Student: The target is a helix-turn-helix DNA binding domain protein: MSERNKAMYLSRGQVAERLGVQQGALSNYKLPEPDAIIGPLNADGTVPRGTTRGWLPETIDEWHARRPGHGGRPRKHTS

The starting nanobody, numbered sequentially along its chain, is: EVQLVESGGGLVQPGGSLRLSCAASGYTGRFVQNGWYRQAPGKGREFVAAIQGPDRTKYADSVKGRFTISRDNSKNTVYLQMNSLRAEDTAVYYCAAAQFRRGLKYYWGQGTQVTVSS

A model of the two together, with the target as the first chain:
């Protein structure tokens, strides 16, 4: 039995839910590289086509903040 | 553009240890998976170990308990610590990295020879 949870990953559907968009709208987005692959490997150790991808919430939030029309410009001096 | 370079191979006696390194260079994004593979003479390439996320590692049964894969993102380097080496571990060891951004794309190193002989 697990003593505690490891990092929790969002599925593609959960990414859509977090962003407040329909899952179909994600096809117009270039999501960042997944943080994890979930599921077994092929016998030769390669990642199977159609494997489940997972993103950490902070990966999605940081990427979303940098998208055109969402994130602000950095200030010249950091406070 | 992405280049992977292995190092740390060599000749070692049975029971010995080696640590392989795989350094990534060139302009790169993150890799969703890093792994080690090996090819012995007269055999196909076989899976050894992989990292596919935080705290997500996999090993071939033949190396479990003897080999440890690790990754240092600050140095863009992946390691394979090989302990209790056996003659059957003799092979060319390749590192590989995978990215999902534009489909599943693999990058491969040129390999480093590991020879376990008494």
């Amino acid at each position: 039995m697990s003593e505690r949870n490891k990092a929790m990953y969002l599925s593609r559907g959960q990414v859509a839910e977090r962003l407040g968009v329909q899952q179909g709208a994600l096809s117009n987005y270039k999501l960042p590289e997944p943080d994890a692959i979930i599921g077994p490997l092929n016998a030769d150790g390669t990642v199977p086509r159609g494997t489940t991808r997972g993103w950490l919430p902070e990966t999605i939030d940081e990427w979303h903040a940098r998208r055109p029309g969402h994130g602000g410009r950095p200030r010249k001096h950091t406070s | 553009e992405v280049q992977l370079v292995e190092s740390g191979g060599g000749l070692v006696q049975p029971g010995g240890s080696l640590r392989l390194s795989c350094a990534a260079s060139g302009y790169t994004g993150r890799f969703v998976q890093n792994g080690w593979y090996r090819q012995a003479p007269g055999k196909g390439r076989e899976f050894v170990a992989a990292i596919q996320g935080p705290d997500r590692t996999k090993y071939a049964d033949s190396v479990k308990g003897r080999f440890t894969i690790s990754r240092d993102n600050s140095k863009n380097t992946v390691y394979l610590q090989m302990n209790s080496l056996r003659a059957e571990d003799t092979a060319v060891y390749y590192c590989a990295a995978a990215q999902f951004r534009r489909g599943l794309k693999y990058y491969w190193g040129q390999g480093t020879q590991v020879t376990v002989s008494s």

Tutor: All structures and binding outcomes here are predicted, and none is measured.

Student: With Q99→R in the binder's CDR3, is binding tightened or loosened?

Tutor: Loosened, by the look of the prediction. Q99 only grazes the target's E33. Arginine might seem a natural partner for that acid, but the variant has no reliable pose, so contacts can't explain the loss. We keep the starting design.

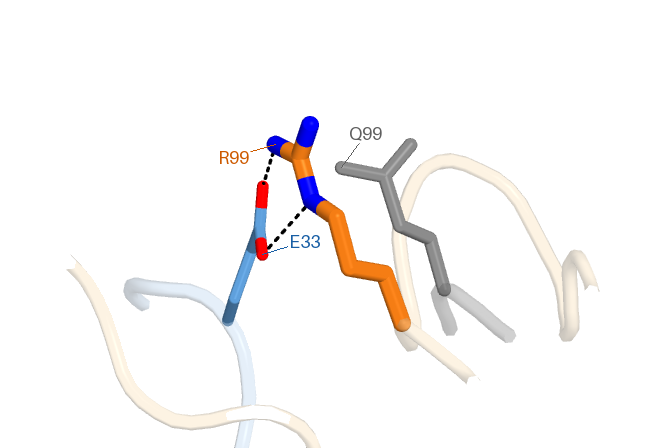
Q99→R beside the target's E33, with the old side chain gray, the new one orange and target residues blue. In every panel, a dashed line is a polar contact in that particular model; a bond that most other predictions lack is treated as absent in the text.

Student: Suppose R30→N is introduced into CDR1. What happens to binding?

Tutor: It is predicted to weaken. R30 forms a salt bridge with the target's D35, lies against its E33 and hydrogen-bonds to that residue's backbone. Asparagine is shorter and uncharged, and no dependable pose emerges, probably because the bridge is gone.

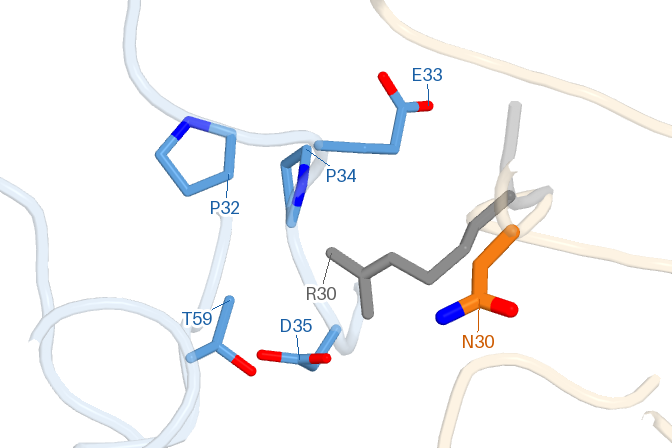
R30→N near the target's E33 and D35.

Student: Is the R56→Y variant, in CDR2, a stronger or weaker binder than the best design so far?

Tutor: Far weaker, as modelled. R56 rests on the target's Y9 and I38 and hydrogen-bonds to the backbone of its I37. The tyrosine variant can't be placed with confidence. A stiff, neutral ring may be a poor substitute for a flexible, positively charged chain.

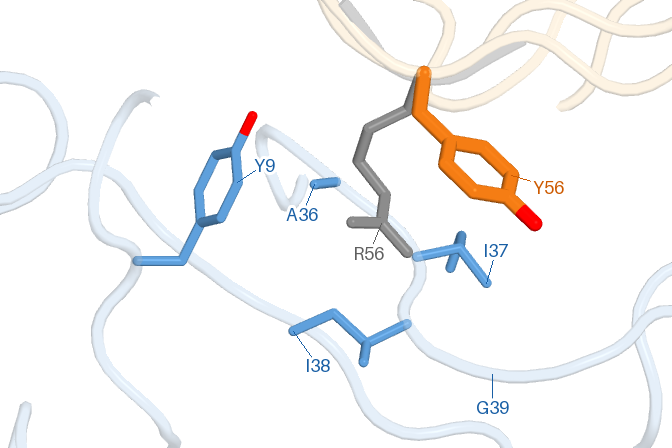
R56→Y, overlaid on the earlier pose, by the target's Y9, I37 and I38.

Student: Does Q52→M, also in CDR2, tighten or loosen binding?

Tutor: It loosens it greatly in the prediction, leaving no convincing pose. Q52 makes a backbone-to-backbone hydrogen bond with the target's I37. Methionine could in principle do the same, so that contact doesn't explain the drop.

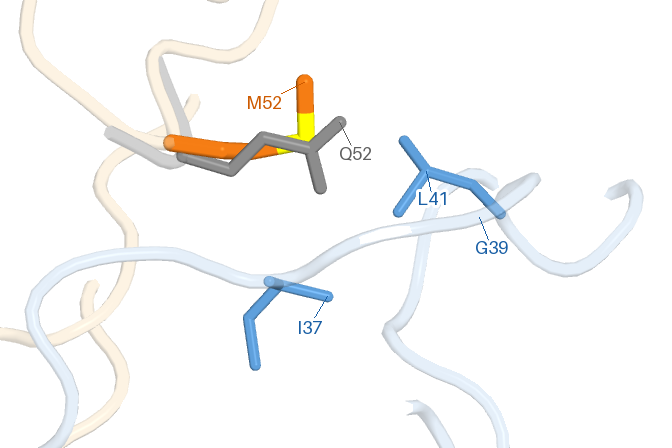
Q52→M, overlaid on the earlier pose, by the target's I37, G39 and L41.

Student: Suppose we put V32→Y into CDR1. What happens?

Tutor: Binding is expected to weaken. V32 nestles against the target's E33, P34, A36 and I37, a largely nonpolar patch. Tyrosine adds both bulk and a hydroxyl, and with its pose uncertain, either could be responsible. The starting design still stands.

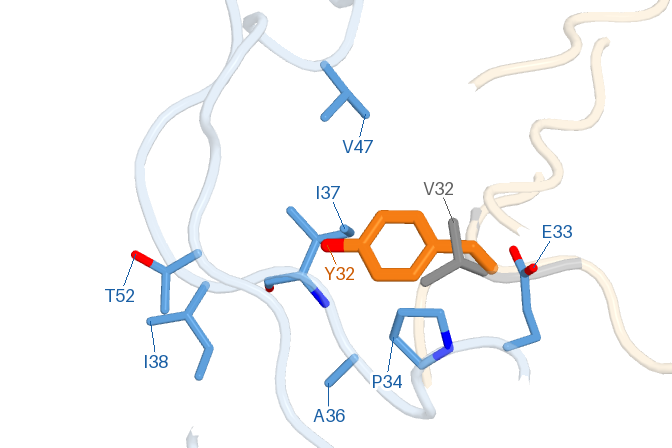
V32→Y, overlaid on the earlier pose, by the target's E33, P34, A36 and I37.

Student: Is V32→F stronger or weaker than the best design so far?

Tutor: Stronger, by prediction, so we carry it forward. F32 keeps the target's E33 and A36, trading P34 and I37 for D35 and V47. Other contacts shift too: the binder's Q33 gains the target's L41 and a hydrogen bond to the G45 backbone, while framework Y37 moves its hydrogen bond from the target's G45 to D44. Since a ring fits, tyrosine's trouble was probably its hydroxyl.

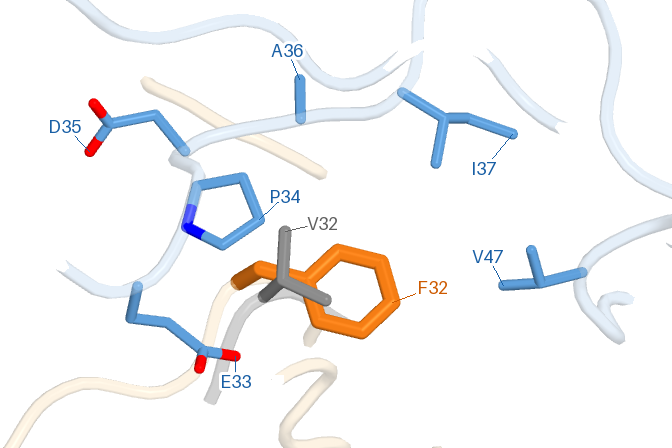
V32→F among the target's E33, D35, A36 and V47.

Student: With P54→F in CDR2, is binding tightened or loosened?

Tutor: Seemingly neither, in the model. P54 touches the target's A7, Y9 and L56, whereas phenylalanine touches its R4 and L56. The binder's F32 gains the target's P34, but Q52 and K58 lose contacts. The changes may cancel, and proline stays.

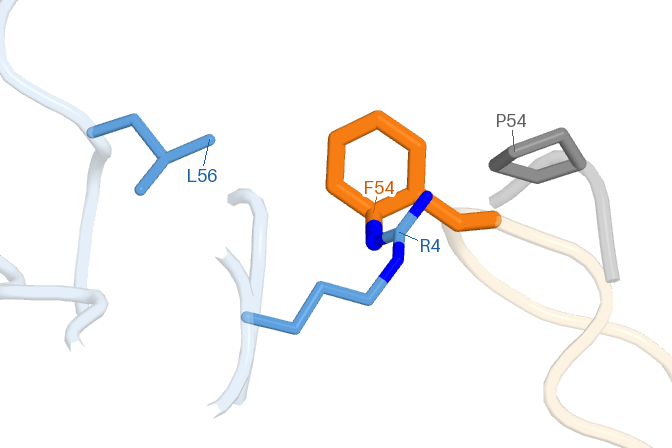
P54→F by the target's R4 and L56, with the old binder overlaid on the new pose.

Student: Suppose the next step is Y106→L, in CDR3. What happens to binding?

Tutor: Probably little change, the prediction says. Y106 lies on the target's T46 and hydrogen-bonds to the backbone of its V47. Leucine touches the target's G45 instead, but the binder sits differently, so this isn't a like-for-like replacement. We keep tyrosine.

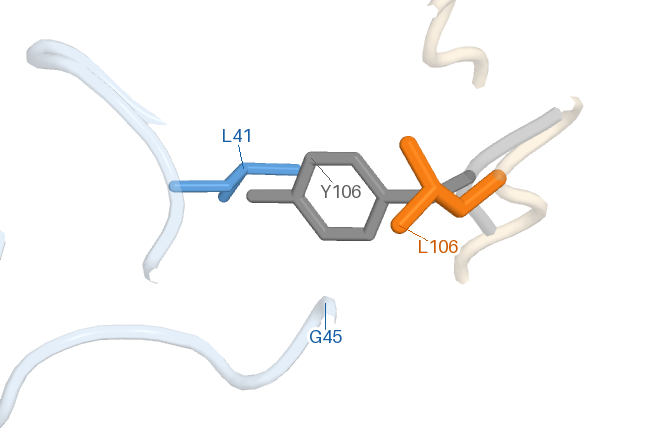
Y106→L by the target's L41 and G45, with the old binder overlaid on the new pose.

Student: And is Y106→I stronger or weaker than the best design so far?

Tutor: Weaker, as computed, with no settled pose. Isoleucine lacks tyrosine's hydrogen-bonding hydroxyl, but so does leucine. Branching closer to the backbone may make it harder to accommodate, though that is a guess.

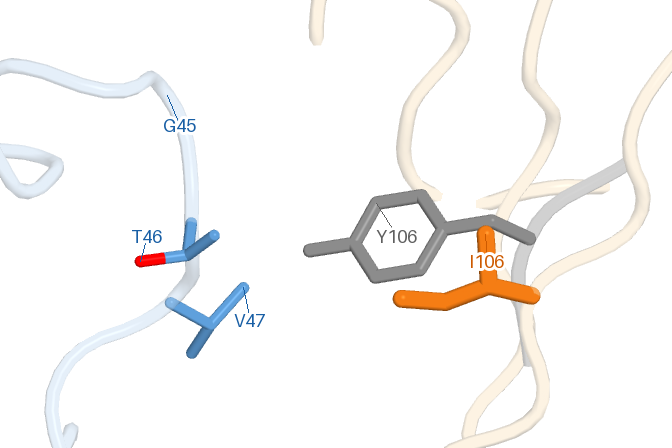
Y106→I near the target's G45, T46 and V47.

Student: Does R56→S tighten or loosen binding?

Tutor: It is predicted to loosen it sharply. In the current design, R56 hydrogen-bonds to the backbone of the target's I37. Serine is uncharged and probably too short to reach it, and the variant finds no trustworthy pose.

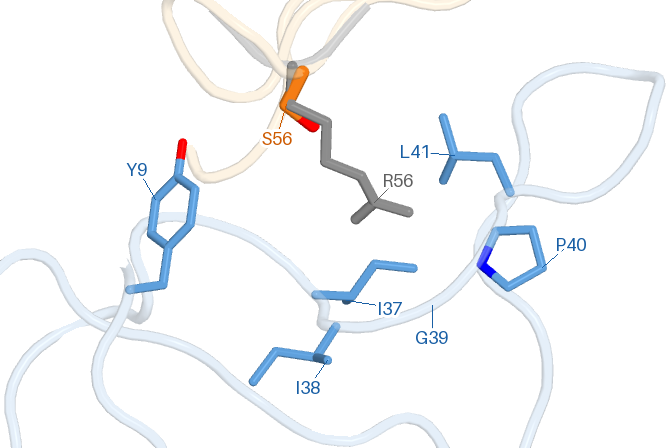
R56→S, overlaid on the earlier pose, by the target's I37, I38 and G39.

Student: Suppose Q99→R is introduced again, now alongside F32. What happens?

Tutor: Binding would likely improve, according to the model, and this becomes the best design so far. Where glutamine only brushes the target's E33, arginine lies against it and forms a salt bridge. The binder's F32 picks up the target's P34, though R101 loses its backbone hydrogen bond to E33. Only F32 distinguishes this from the first step, so it may position the binder for the charges to meet. A swap's value can depend on the rest of the design.

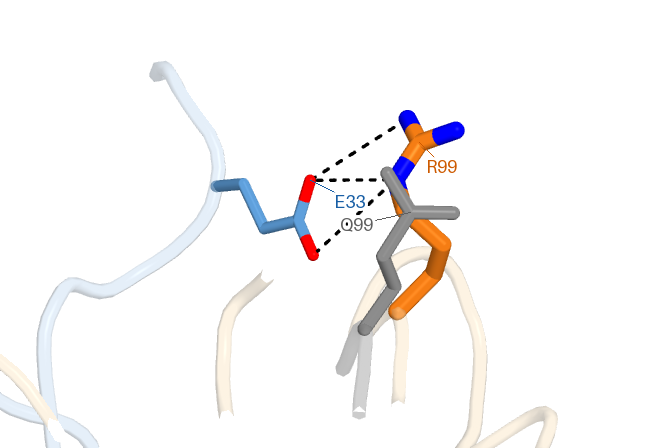
Q99→R beside the target's E33.

Student: Is R56→K stronger or weaker than that design?

Tutor: Stronger, in the prediction, and lysine is kept. By now R56 hydrogen-bonds to the target's backbone at I37 and G39, and K56 does the same, while the binder's F32 loses the target's E33 and V47. The contacts don't explain the gain. Still, both residues are long, positive hydrogen-bond donors, well suited to backbone carbonyls, unlike tyrosine or serine.

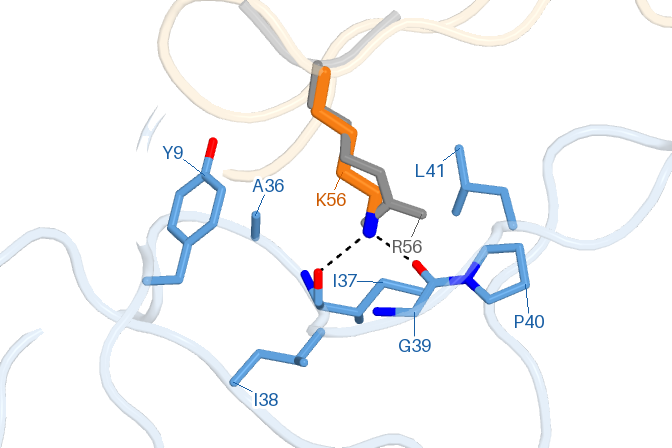
R56→K by the target's I37, I38 and G39.

Student: With F32→N, is binding tightened or loosened?

Tutor: Greatly loosened, by the look of the model. F32 now covers the target's P34, D35 and A36. The asparagine variant has no clear pose, plausibly because a small polar amide can't replace that broad nonpolar face.

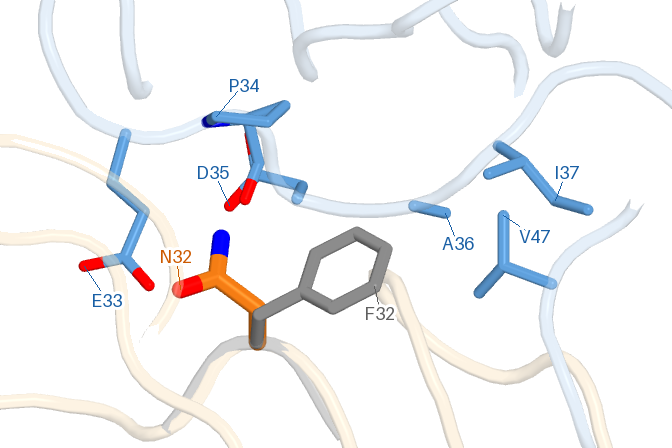
F32→N, overlaid on the earlier pose, by the target's P34, D35 and A36.

Student: Suppose it is F32→T instead. What happens?

Tutor: Binding is expected to weaken. Threonine still touches the target's P34 and A36, and adds hydrogen bonds to E33 and the P34 backbone. The binder's F100 and Y106 gain contacts too. But polar groups must shed water to bond, so these gains may not repay the loss of the ring. F32 stays.

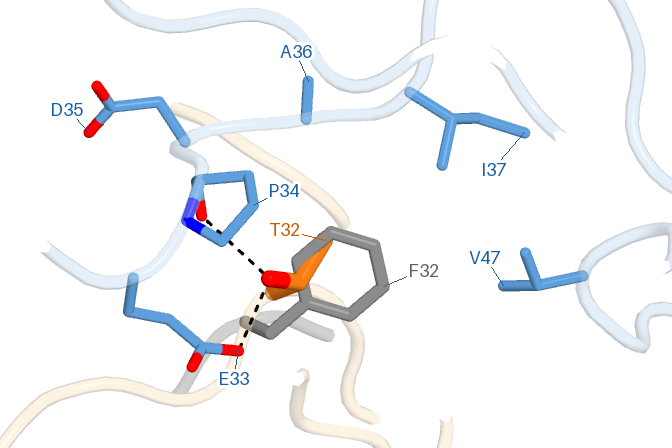
F32→T among the target's E33, P34 and A36.

Student: Is F100→Y, in CDR3, stronger or weaker than the best design so far?

Tutor: Weaker, as predicted. F100 sits against the target's P34, T51 and R53, with a backbone hydrogen bond to E33. Tyrosine keeps most of that but trades T51 for E33, and the binder's R99 loses its salt bridge. The added hydroxyl may shift the loop enough to cost that pairing.

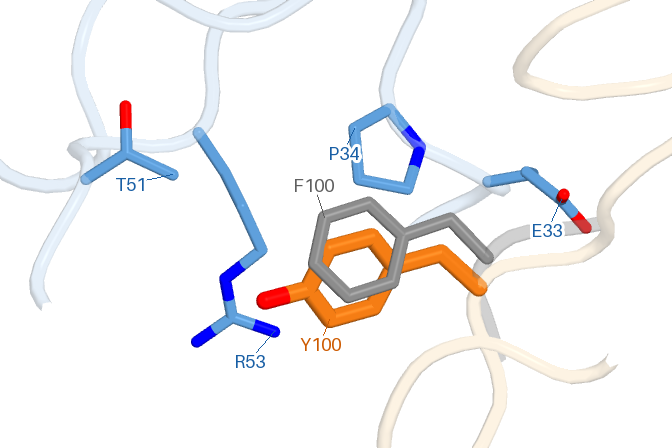
F100→Y among the target's E33, P34, T51 and R53.

Student: Does F100→E tighten or loosen binding?

Tutor: It loosens it severely in the model, with no credible pose. Glutamate might seem a match for the target's R53, but it removes the ring from P34 and T51 and brings negative charge near the target's E33. Either could hurt, and F100 stays.

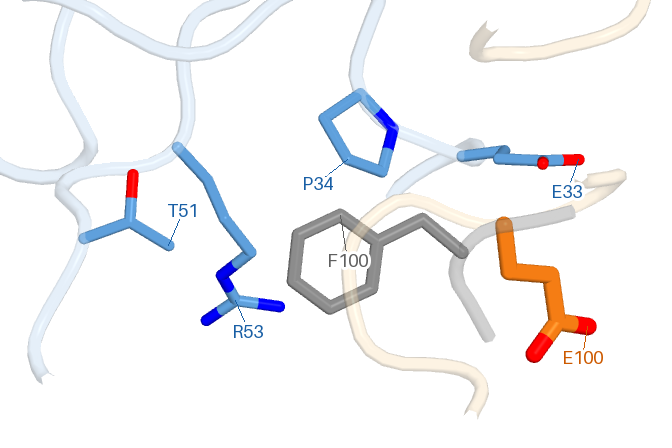
F100→E, overlaid on the earlier pose, by the target's E33, P34, T51 and R53.

Student: Suppose Y106→F is introduced. What happens to binding?

Tutor: It is predicted to weaken greatly, and the pose becomes unreliable. Y106 now only skims the target's T46 and V47, so its contacts don't account for this. Nor is the missing hydroxyl a full answer, since leucine was tolerated in an earlier design, albeit in another pose.

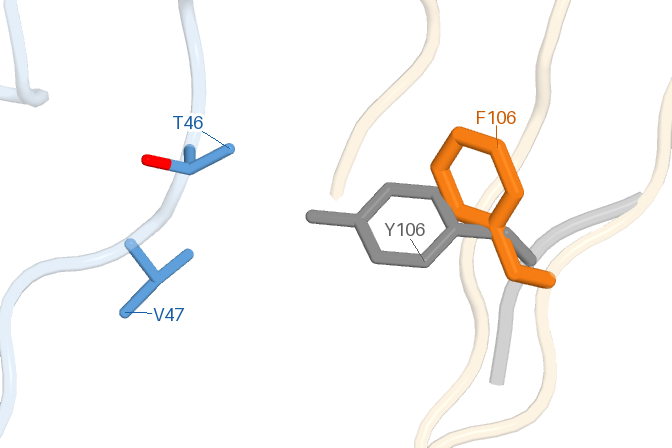
Y106→F, overlaid on the earlier pose, by the target's T46 and V47.

Student: Is K56→S stronger or weaker than the best design so far?

Tutor: Far weaker, by prediction. Lysine's hydrogen bonds to the target's I37 and G39 vanish, and serine makes no lasting contact. The binder's Q52 and G53 also lose their hold on the target's D35 to I37, which new contacts at its T46 and V47 don't appear to offset. Lysine seems to anchor CDR2, so it stays.

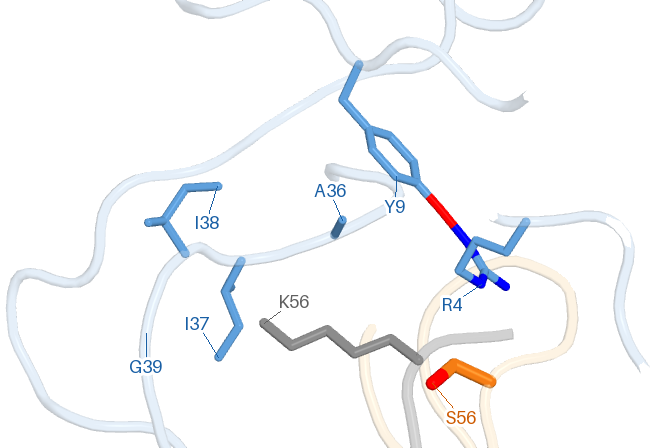
K56→S by the target's I37, I38 and G39.

Student: Which design is best overall?

Tutor: The one carrying V32→F, R56→K and Q99→R. It is predicted to bind far better than the start, with moderate confidence in the modelled interface. Its sequence is: EVQLVESGGGLVQPGGSLRLSCAASGYTGRFFQNGWYRQAPGKGREFVAAIQGPDKTKYADSVKGRFTISRDNSKNTVYLQMNSLRAEDTAVYYCAAARFRRGLKYYWGQGTQVTVSS

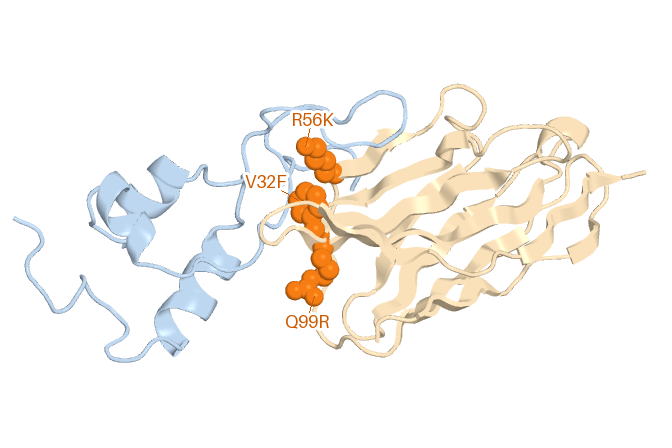
The final complex, with the target pale blue, the binder pale orange and the side chains that differ from the start as orange spheres.

Student: So what does this target want from a binder?

Tutor: The predictions favor a binder that grips the target's loop from E33 to G39. Positive side chains meet its acids: the binder's R30 pairs with D35 and, with F32 in place, R99 pairs with E33. Phenylalanines at binder positions 32 and 100 cover the surface around the target's P34. Binder position 56 needs a long, positive donor, preferably lysine, for the target's backbone at I37 and G39, supported by Q52 and G53. The binder's Q33, Y37, F47, K58 and L104 hold the target's stretch from L41 to V47.

In the binder, the predictions argue against polar replacements for either phenylalanine, even tyrosine, and against serine or tyrosine at 56, asparagine at 30 and methionine at 52. Position 54 accepts phenylalanine without benefit, and Y106 is safest left alone, light as its contact is.